Engineer: How does a binder hold a surface where exposed hydrophobic side chains lie among so many carboxylates? The target is a DUF2283 domain-containing protein, and the binder is a helical miniprotein of 87 residues.

Target sequence: MKIKYSSDADILLIELRDGKPIDSIDLKEGVILHLDDKGLPIEIEILDASKIVSLKEISVMTPLEASA

Starting binder: SPLRDVMVEVIRRIEGSIERGEPDPSLPELFERYKEAVERAGPEAFRPFPHLFITIAILLRRYLRAFPDDEAVQAEADEMIALIESQ

Predicted complex (target, then binder):
Amino acid sequence: MKIKYSSDADILLIELRDGKPIDSIDLKEGVILHLDDKGLPIEIEILDASKIVSLKEISVMTPLEASA
Amino acid sequence: SPLRDVMVEVIRRIEGSIERGEPDPSLPELFERYKEAVERAGPEAFRPFPHLFITIAILLRRYLRAFPDDEAVQAEADEMIALIESQ
Repeated sequence: MKIKYSSDADILLIELRDGKPIDSIDLKEGVILHLDDKGLPIEIEILDASKIVSLKEISVMTPLEASA
Repeated sequence: SPLRDVMVEVIRRIEGSIERGEPDPSLPELFERYKEAVERAGPEAFRPFPHLFITIAILLRRYLRAFPDDEAVQAEADEMIALIESQ
């Protein structure tokens, strides 16, 4: 899984898995879920991300921490 | 940038039209502004914002699927999609 921020475009991409986006659904205004040819999610795109996403820090927590 | 701003506006207007379930009669004017912004940016227009162009192509297809009778938009939307996919 990859998280990418473009400062020039002010978009945040959360790439859930590799794939070619061919369709999408809108989760909320400016939050778009991209889908592959089988209708499975491949990435989340957040427009104007600096206005709604905390970009100062990204923390990642794994299931092993929760399950141990 | 003026091109980024127009691209986000295209995305937001199409999203709003689909959510309301109503074709947006203002889209032809907006598409003209988009075309002018792309022309002004020149042949390198697609390089800094590839994801926004991809998003626009997908949303244009969603619009045409949602409103198959909106003939005013169809030819322009098809042209915009073809240009994006040729990059």

Analyst: It has to cover the nonpolar patches while leaving the acidic groups with polar partners or access to water. The site is mostly strands, with some adjoining loops, and the binder meets it mainly through helices 1 and 4. All structures and outcomes here come from computational prediction, and none is measured. Each round is compared with the reference, meaning the best design so far.

Engineer: What happens with L59H, in the binder's helix 4?

Analyst: It is predicted to be strongly deleterious. L59 only grazes target S24 and D26, and with histidine there the binder has no reliable placement. Such light contacts do not explain so large a drop.

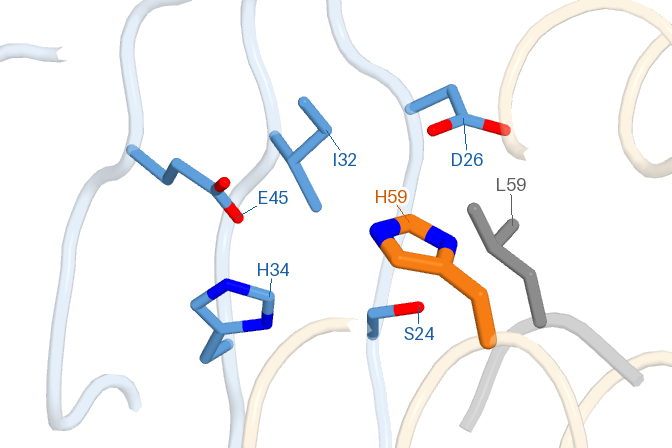
Binder replacement L59H, with the old side chain gray, the new one orange, and target S24, D26, I32, H34 and E45 blue. Dashes in these pictures mark polar contacts in a single prediction; the text goes by what most predictions agree on, which may be fewer bonds.

Engineer: And I54T, on the same helix?

Analyst: That variant is inferior by the score. I54 makes marginal contact with target P21. Threonine keeps the branched shape but is smaller and more polar, and the resulting complex is too uncertain to show what it touches.

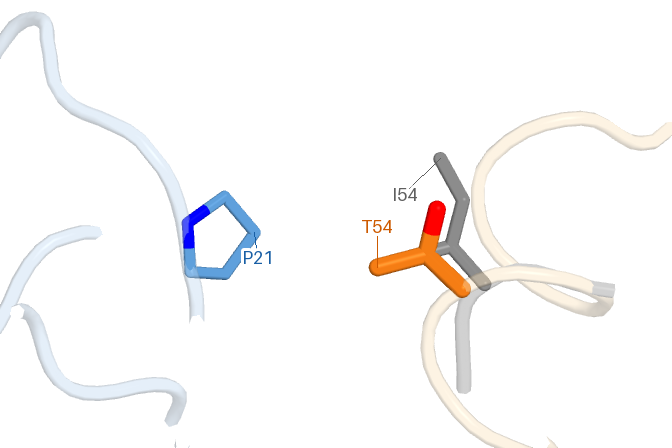
Binder replacement I54T beside target P21.

Engineer: How does I54S compare?

Analyst: It is also predicted to be deleterious, again without a dependable pose. Both small hydroxyl residues fall short of isoleucine, which suggests that nonpolar bulk is useful here, either near target P21 or within the binder itself. The starting design remains the reference.

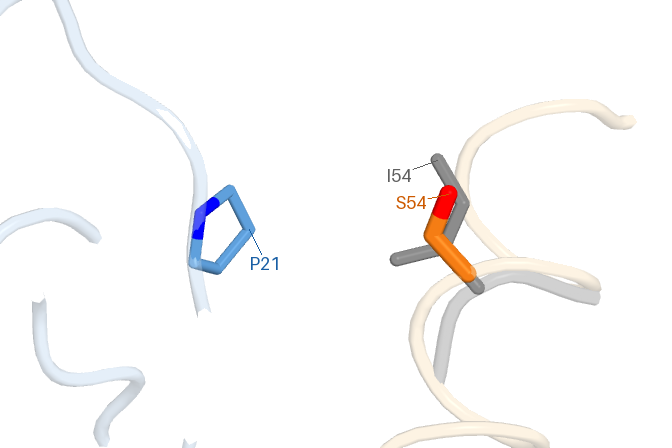
Binder replacement I54S beside target P21.

Engineer: What about P48R, in helix 3?

Analyst: It is far superior by the score and becomes the reference. Neither proline nor arginine holds a consistent target contact in this comparison, and binder I58 loses its contact with target S24, so the contacts do not account for the gain. Removing proline may relax the local backbone, or the positive charge may suit the acidic target, but both are inferences.

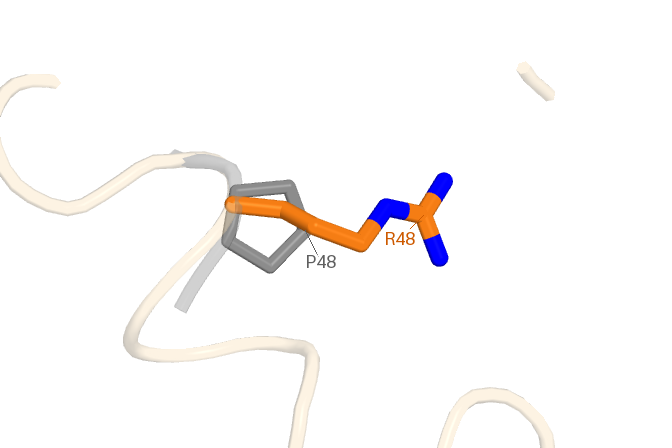
Binder replacement P48R, with no target residue near enough to draw.

Engineer: With R48 in place, what does L59H do?

Analyst: Now it is predicted to be beneficial, and it is carried forward. Where leucine only brushes target S24, histidine hydrogen bonds to target D26 and rests against I32. Binder E15 meanwhile trades its contact with target I32 for one with E29. A polar ring plausibly suits this boundary between an acid and a hydrophobic residue. Since the same replacement fares so poorly alongside P48, though, its value depends on the rest of the binder.

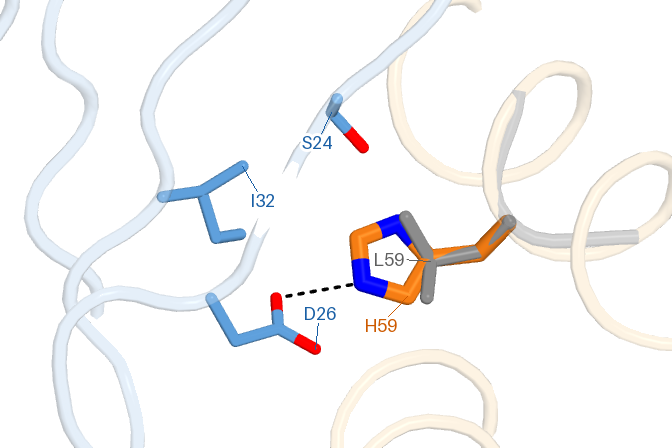
Binder replacement L59H with target S24, D26 and I32.

Engineer: How does L52Y, in helix 4, fare?

Analyst: By the score it is far inferior. L52 sits against target A9 and I11, a small nonpolar patch. The tyrosine variant cannot be placed with confidence, possibly because a broad ring with a hydroxyl fits that patch poorly.

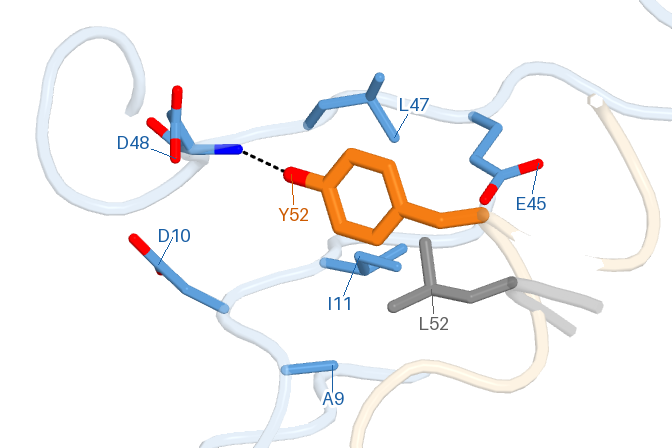
Binder replacement L52Y with target residues including A9, I11, E45 and L47.

Engineer: Further along that helix, what does I58W give?

Analyst: The prediction is strongly deleterious. I58 lies along target P21, I22 and D23, whereas tryptophan leaves the binding arrangement unresolved. Its large ring system may need more room than this stretch offers.

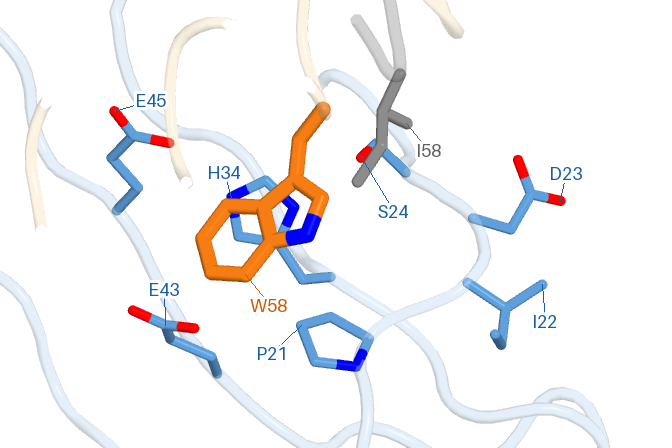
Binder replacement I58W with target residues including P21, I22, D23 and S24.

Engineer: Suppose L52I and I58V come together?

Analyst: The pair is far inferior to the reference by the score. Both positions stay aliphatic, but one moves its branch point next to target A9 and I11, and the other loses a carbon next to target P21, I22 and D23. No trustworthy pose emerges. Shape seems to matter as well as hydrophobicity, although this round cannot divide the blame.

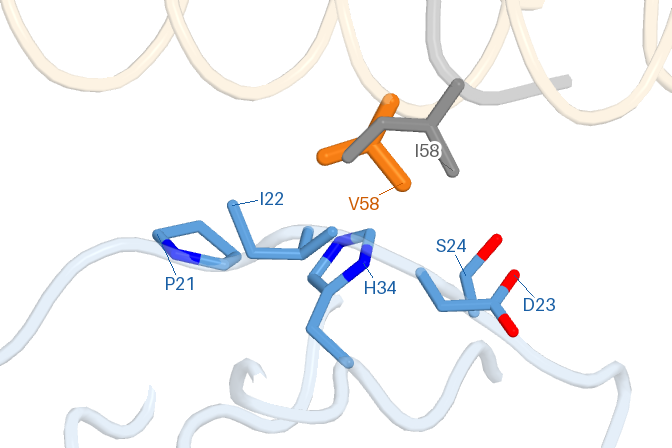
Binder replacement I58V with target P21, I22, D23, S24 and H34.

Engineer: What about I11L in the binder's helix 1, with H51I in helix 4?

Analyst: Together they are predicted to be highly deleterious. In the reference, binder I11 meets target L47 and binder H51 meets target L13. The variant's placement is uncertain. It reshapes one hydrophobic side chain and removes a ring capable of hydrogen bonding near target E43 and E45, and either change could be responsible.

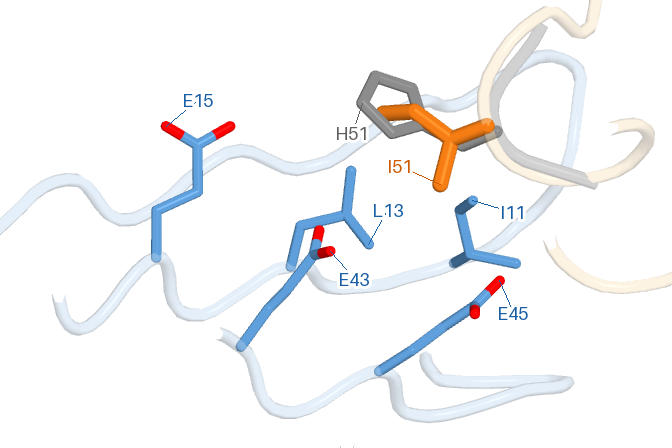
Binder replacement H51I, overlaid on the reference pose, with target residues including L13, E43 and E45.

Engineer: Back at binder position 52, how does L52K do?

Analyst: It comes out far inferior by the score, with no settled pose. Lysine would bring a charge to the nonpolar patch at target A9 and I11. Taken with the tyrosine result, this suggests that leucine's size and character suit the spot, however acidic the surroundings are.

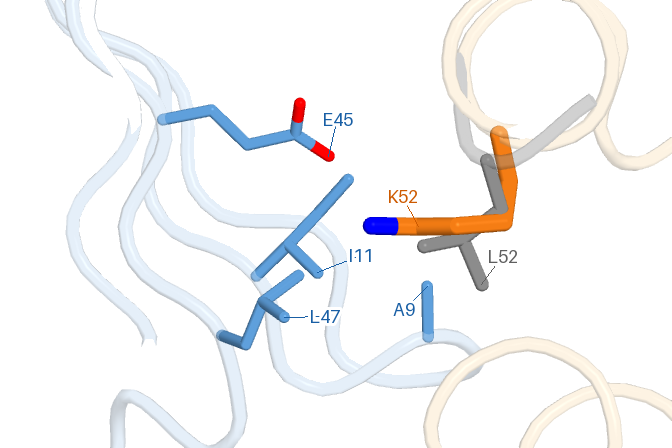
Binder replacement L52K, overlaid on the reference pose, with target A9, I11, E45 and L47.

Engineer: And R4K, in helix 1?

Analyst: That replacement is predicted to be strongly deleterious. R4 lies against target A9, hydrogen bonds to its backbone and forms a salt bridge with target D48. Lysine keeps the packing and the salt bridge but loses the hydrogen bond. The likely lesson is that charge alone is insufficient: arginine's broad guanidinium group can reach two partners, while lysine's amine here serves only one.

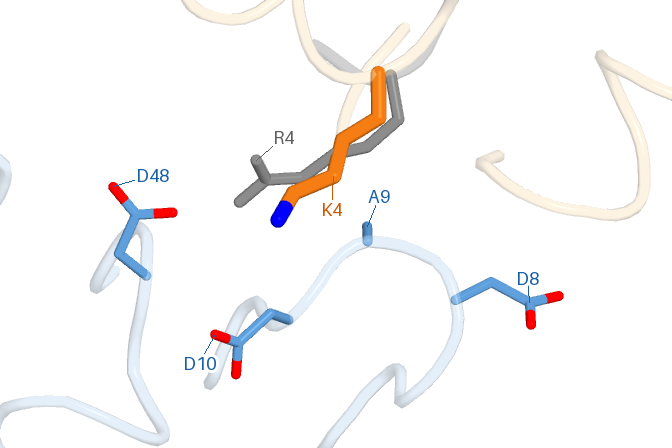
Binder replacement R4K with target D8, A9, D10 and D48.

Engineer: What comes of R12N in helix 1 together with R65Y in helix 4?

Analyst: The score marks this variant as far inferior. R12 forms salt bridges with target E29 and D48 and touches L47, while R65 pairs with target D23. The replacements remove both positive charges, and the complex is no longer modelled reliably. Lost charge pairing is a reasonable explanation, though neither arginine's share is isolated.

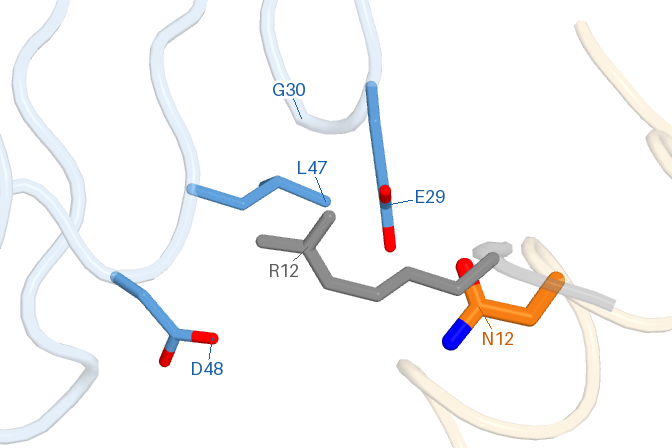
Binder replacement R12N with target E29, G30, L47 and D48.

Engineer: How about R4Y with E15Y, both in helix 1?

Analyst: A strongly deleterious effect is predicted. Tyrosine cannot reproduce the salt bridge from R4 to target D48. Binder E15 has mixed contacts in the reference: it touches target D26 and E29 and hydrogen bonds to the G30 backbone, but its negative charge is close to that of D26. Without a credible pose for the variant, the effect of each ring is unknown.

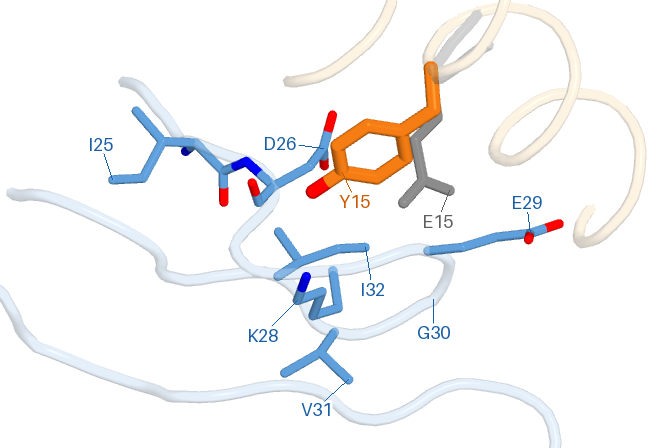
Binder replacement E15Y, overlaid on the reference pose, with target residues including D26, E29, G30 and I32.

Engineer: And E15D combined with R65L?

Analyst: This too is far inferior by the score. The shorter aspartate stays close to the like charge of target D26 while giving up the E29 contact and the G30 hydrogen bond. Leucine at binder position 65 loses the salt bridge to target D23 and finds no lasting substitute. The pair thus appears to keep a repulsion while shedding attractions.

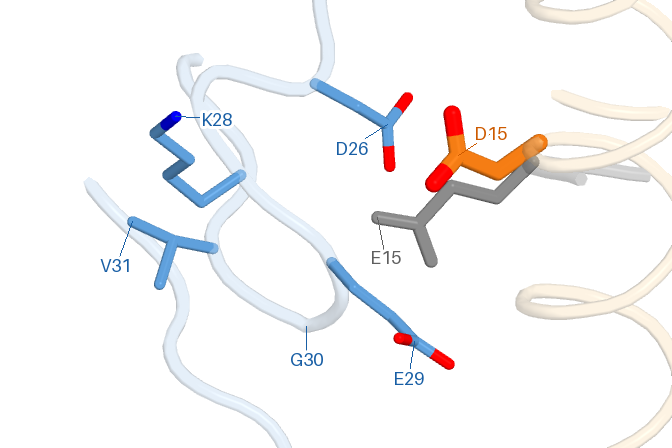
Binder replacement E15D with target D26, K28, E29, G30 and V31.

Engineer: What do R48H and I58Y do together?

Analyst: They are predicted to be highly deleterious. In the current reference, R48 does form a salt bridge, with target D8, which a shorter and mostly uncharged histidine is unlikely to keep. Tyrosine puts an aromatic ring where I58 meets target P21, I22 and D23. That recalls I58W, but the pose is uncertain and both replacements may contribute.

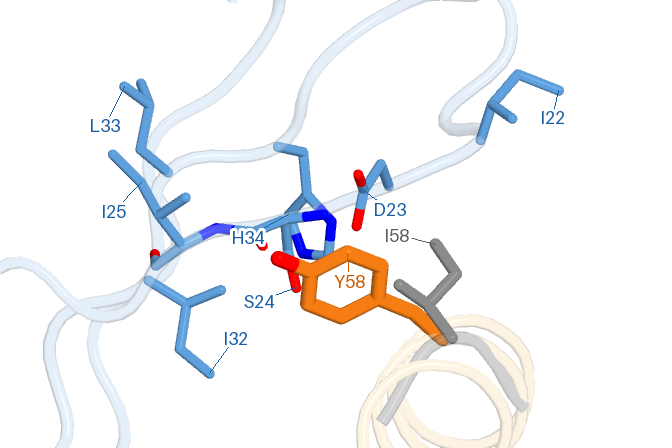
Binder replacement I58Y, overlaid on the reference pose, with target residues including I22, D23, S24 and H34.

Engineer: What does I58V do alone?

Analyst: It is inferior by the score. Valine retains target P21 and D23 but no longer reaches I22, and a new contact between binder I54 and target P21 apparently does not compensate. The drop is smaller than with L52I included, implying that L52I carries its own cost in that pair.

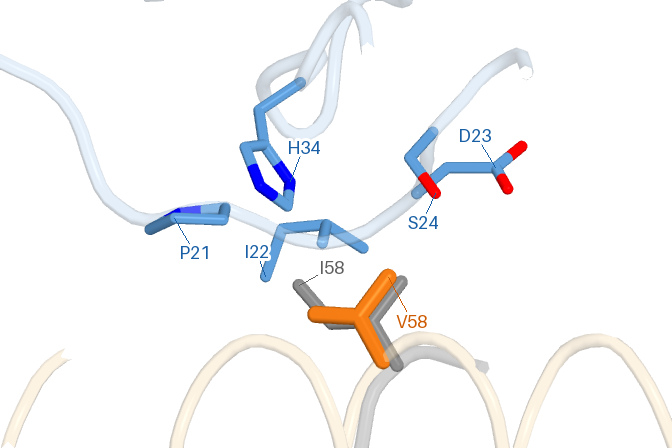
Binder replacement I58V with target P21, I22, D23, S24 and H34.

Engineer: What about E15G with F49Y, the latter in the loop before helix 4?

Analyst: The combination is predicted to be beneficial and becomes the reference. Glycine gives up the hydrogen bond to target G30 and only skims D26, but it removes the neighboring like charge. Y49 covers target D8 and A9 as phenylalanine does. Elsewhere, binder V8 gains contact with target L47, and binder R62 with target I25. Relief of repulsion is plausible, though neither replacement can take the credit alone. The E15Y variant also lacks that charge and fares poorly, so size or the accompanying replacement probably matters too.

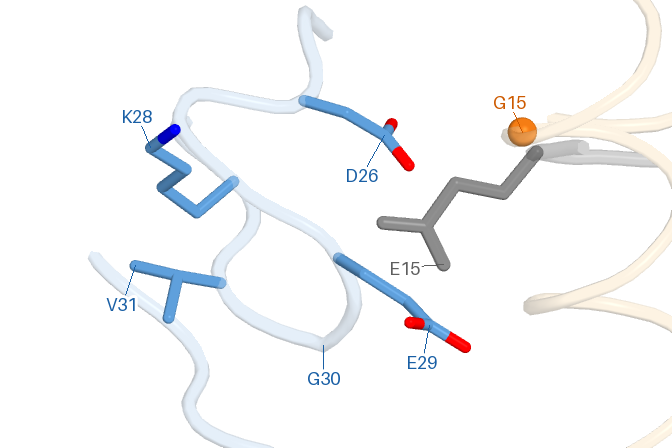
Binder replacement E15G with target D26, K28, E29, G30 and V31.

Engineer: Which design ranks highest overall?

Analyst: The one carrying E15G, P48R, F49Y and L59H. It is far superior to the start by the score, and its interface is predicted with confidence.

Final binder: SPLRDVMVEVIRRIGGSIERGEPDPSLPELFERYKEAVERAGPEAFRRYPHLFITIAIHLRRYLRAFPDDEAVQAEADEMIALIESQ

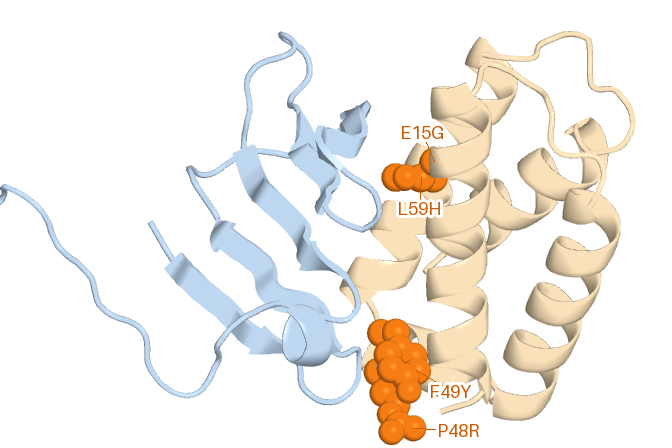
The whole final complex, with the target pale blue, the binder pale orange and the side chains that differ from the start as orange spheres.

Engineer: So what does this target want from a binder?

Analyst: The predictions favor closely fitted aliphatic side chains on its nonpolar patches: binder V8 and I11 against target L47, L52 against target A9, and I58 along target P21 to D23. Around these, they favor arginines paired with the target's acids: R4 with D48, R12 with E29 and D48, R48 with D8, R62 with D26, and R65 with D23. R4 and R62 also hydrogen bond to the target backbone.

Smaller polar residues fill in between. Binder H51 hydrogen bonds to target E43 and E45, T55 to E45, and H59 to D26, with H59 favored only once R48 is present. T55 and R62 are never varied, so their roles rest on modelled contacts alone. Glycine at binder position 15 and tyrosine at 49 are favored as a pair.

The predictions disfavor lysine at binder position 4, tyrosine or lysine at 52, small polar residues at 54, and either a large ring or a shorter side chain at 58. An acid facing target D26 is probably best avoided, as is stripping away the arginines. Even a conservative replacement can cost predicted binding when it keeps the charge or hydrophobicity but loses the reach and shape.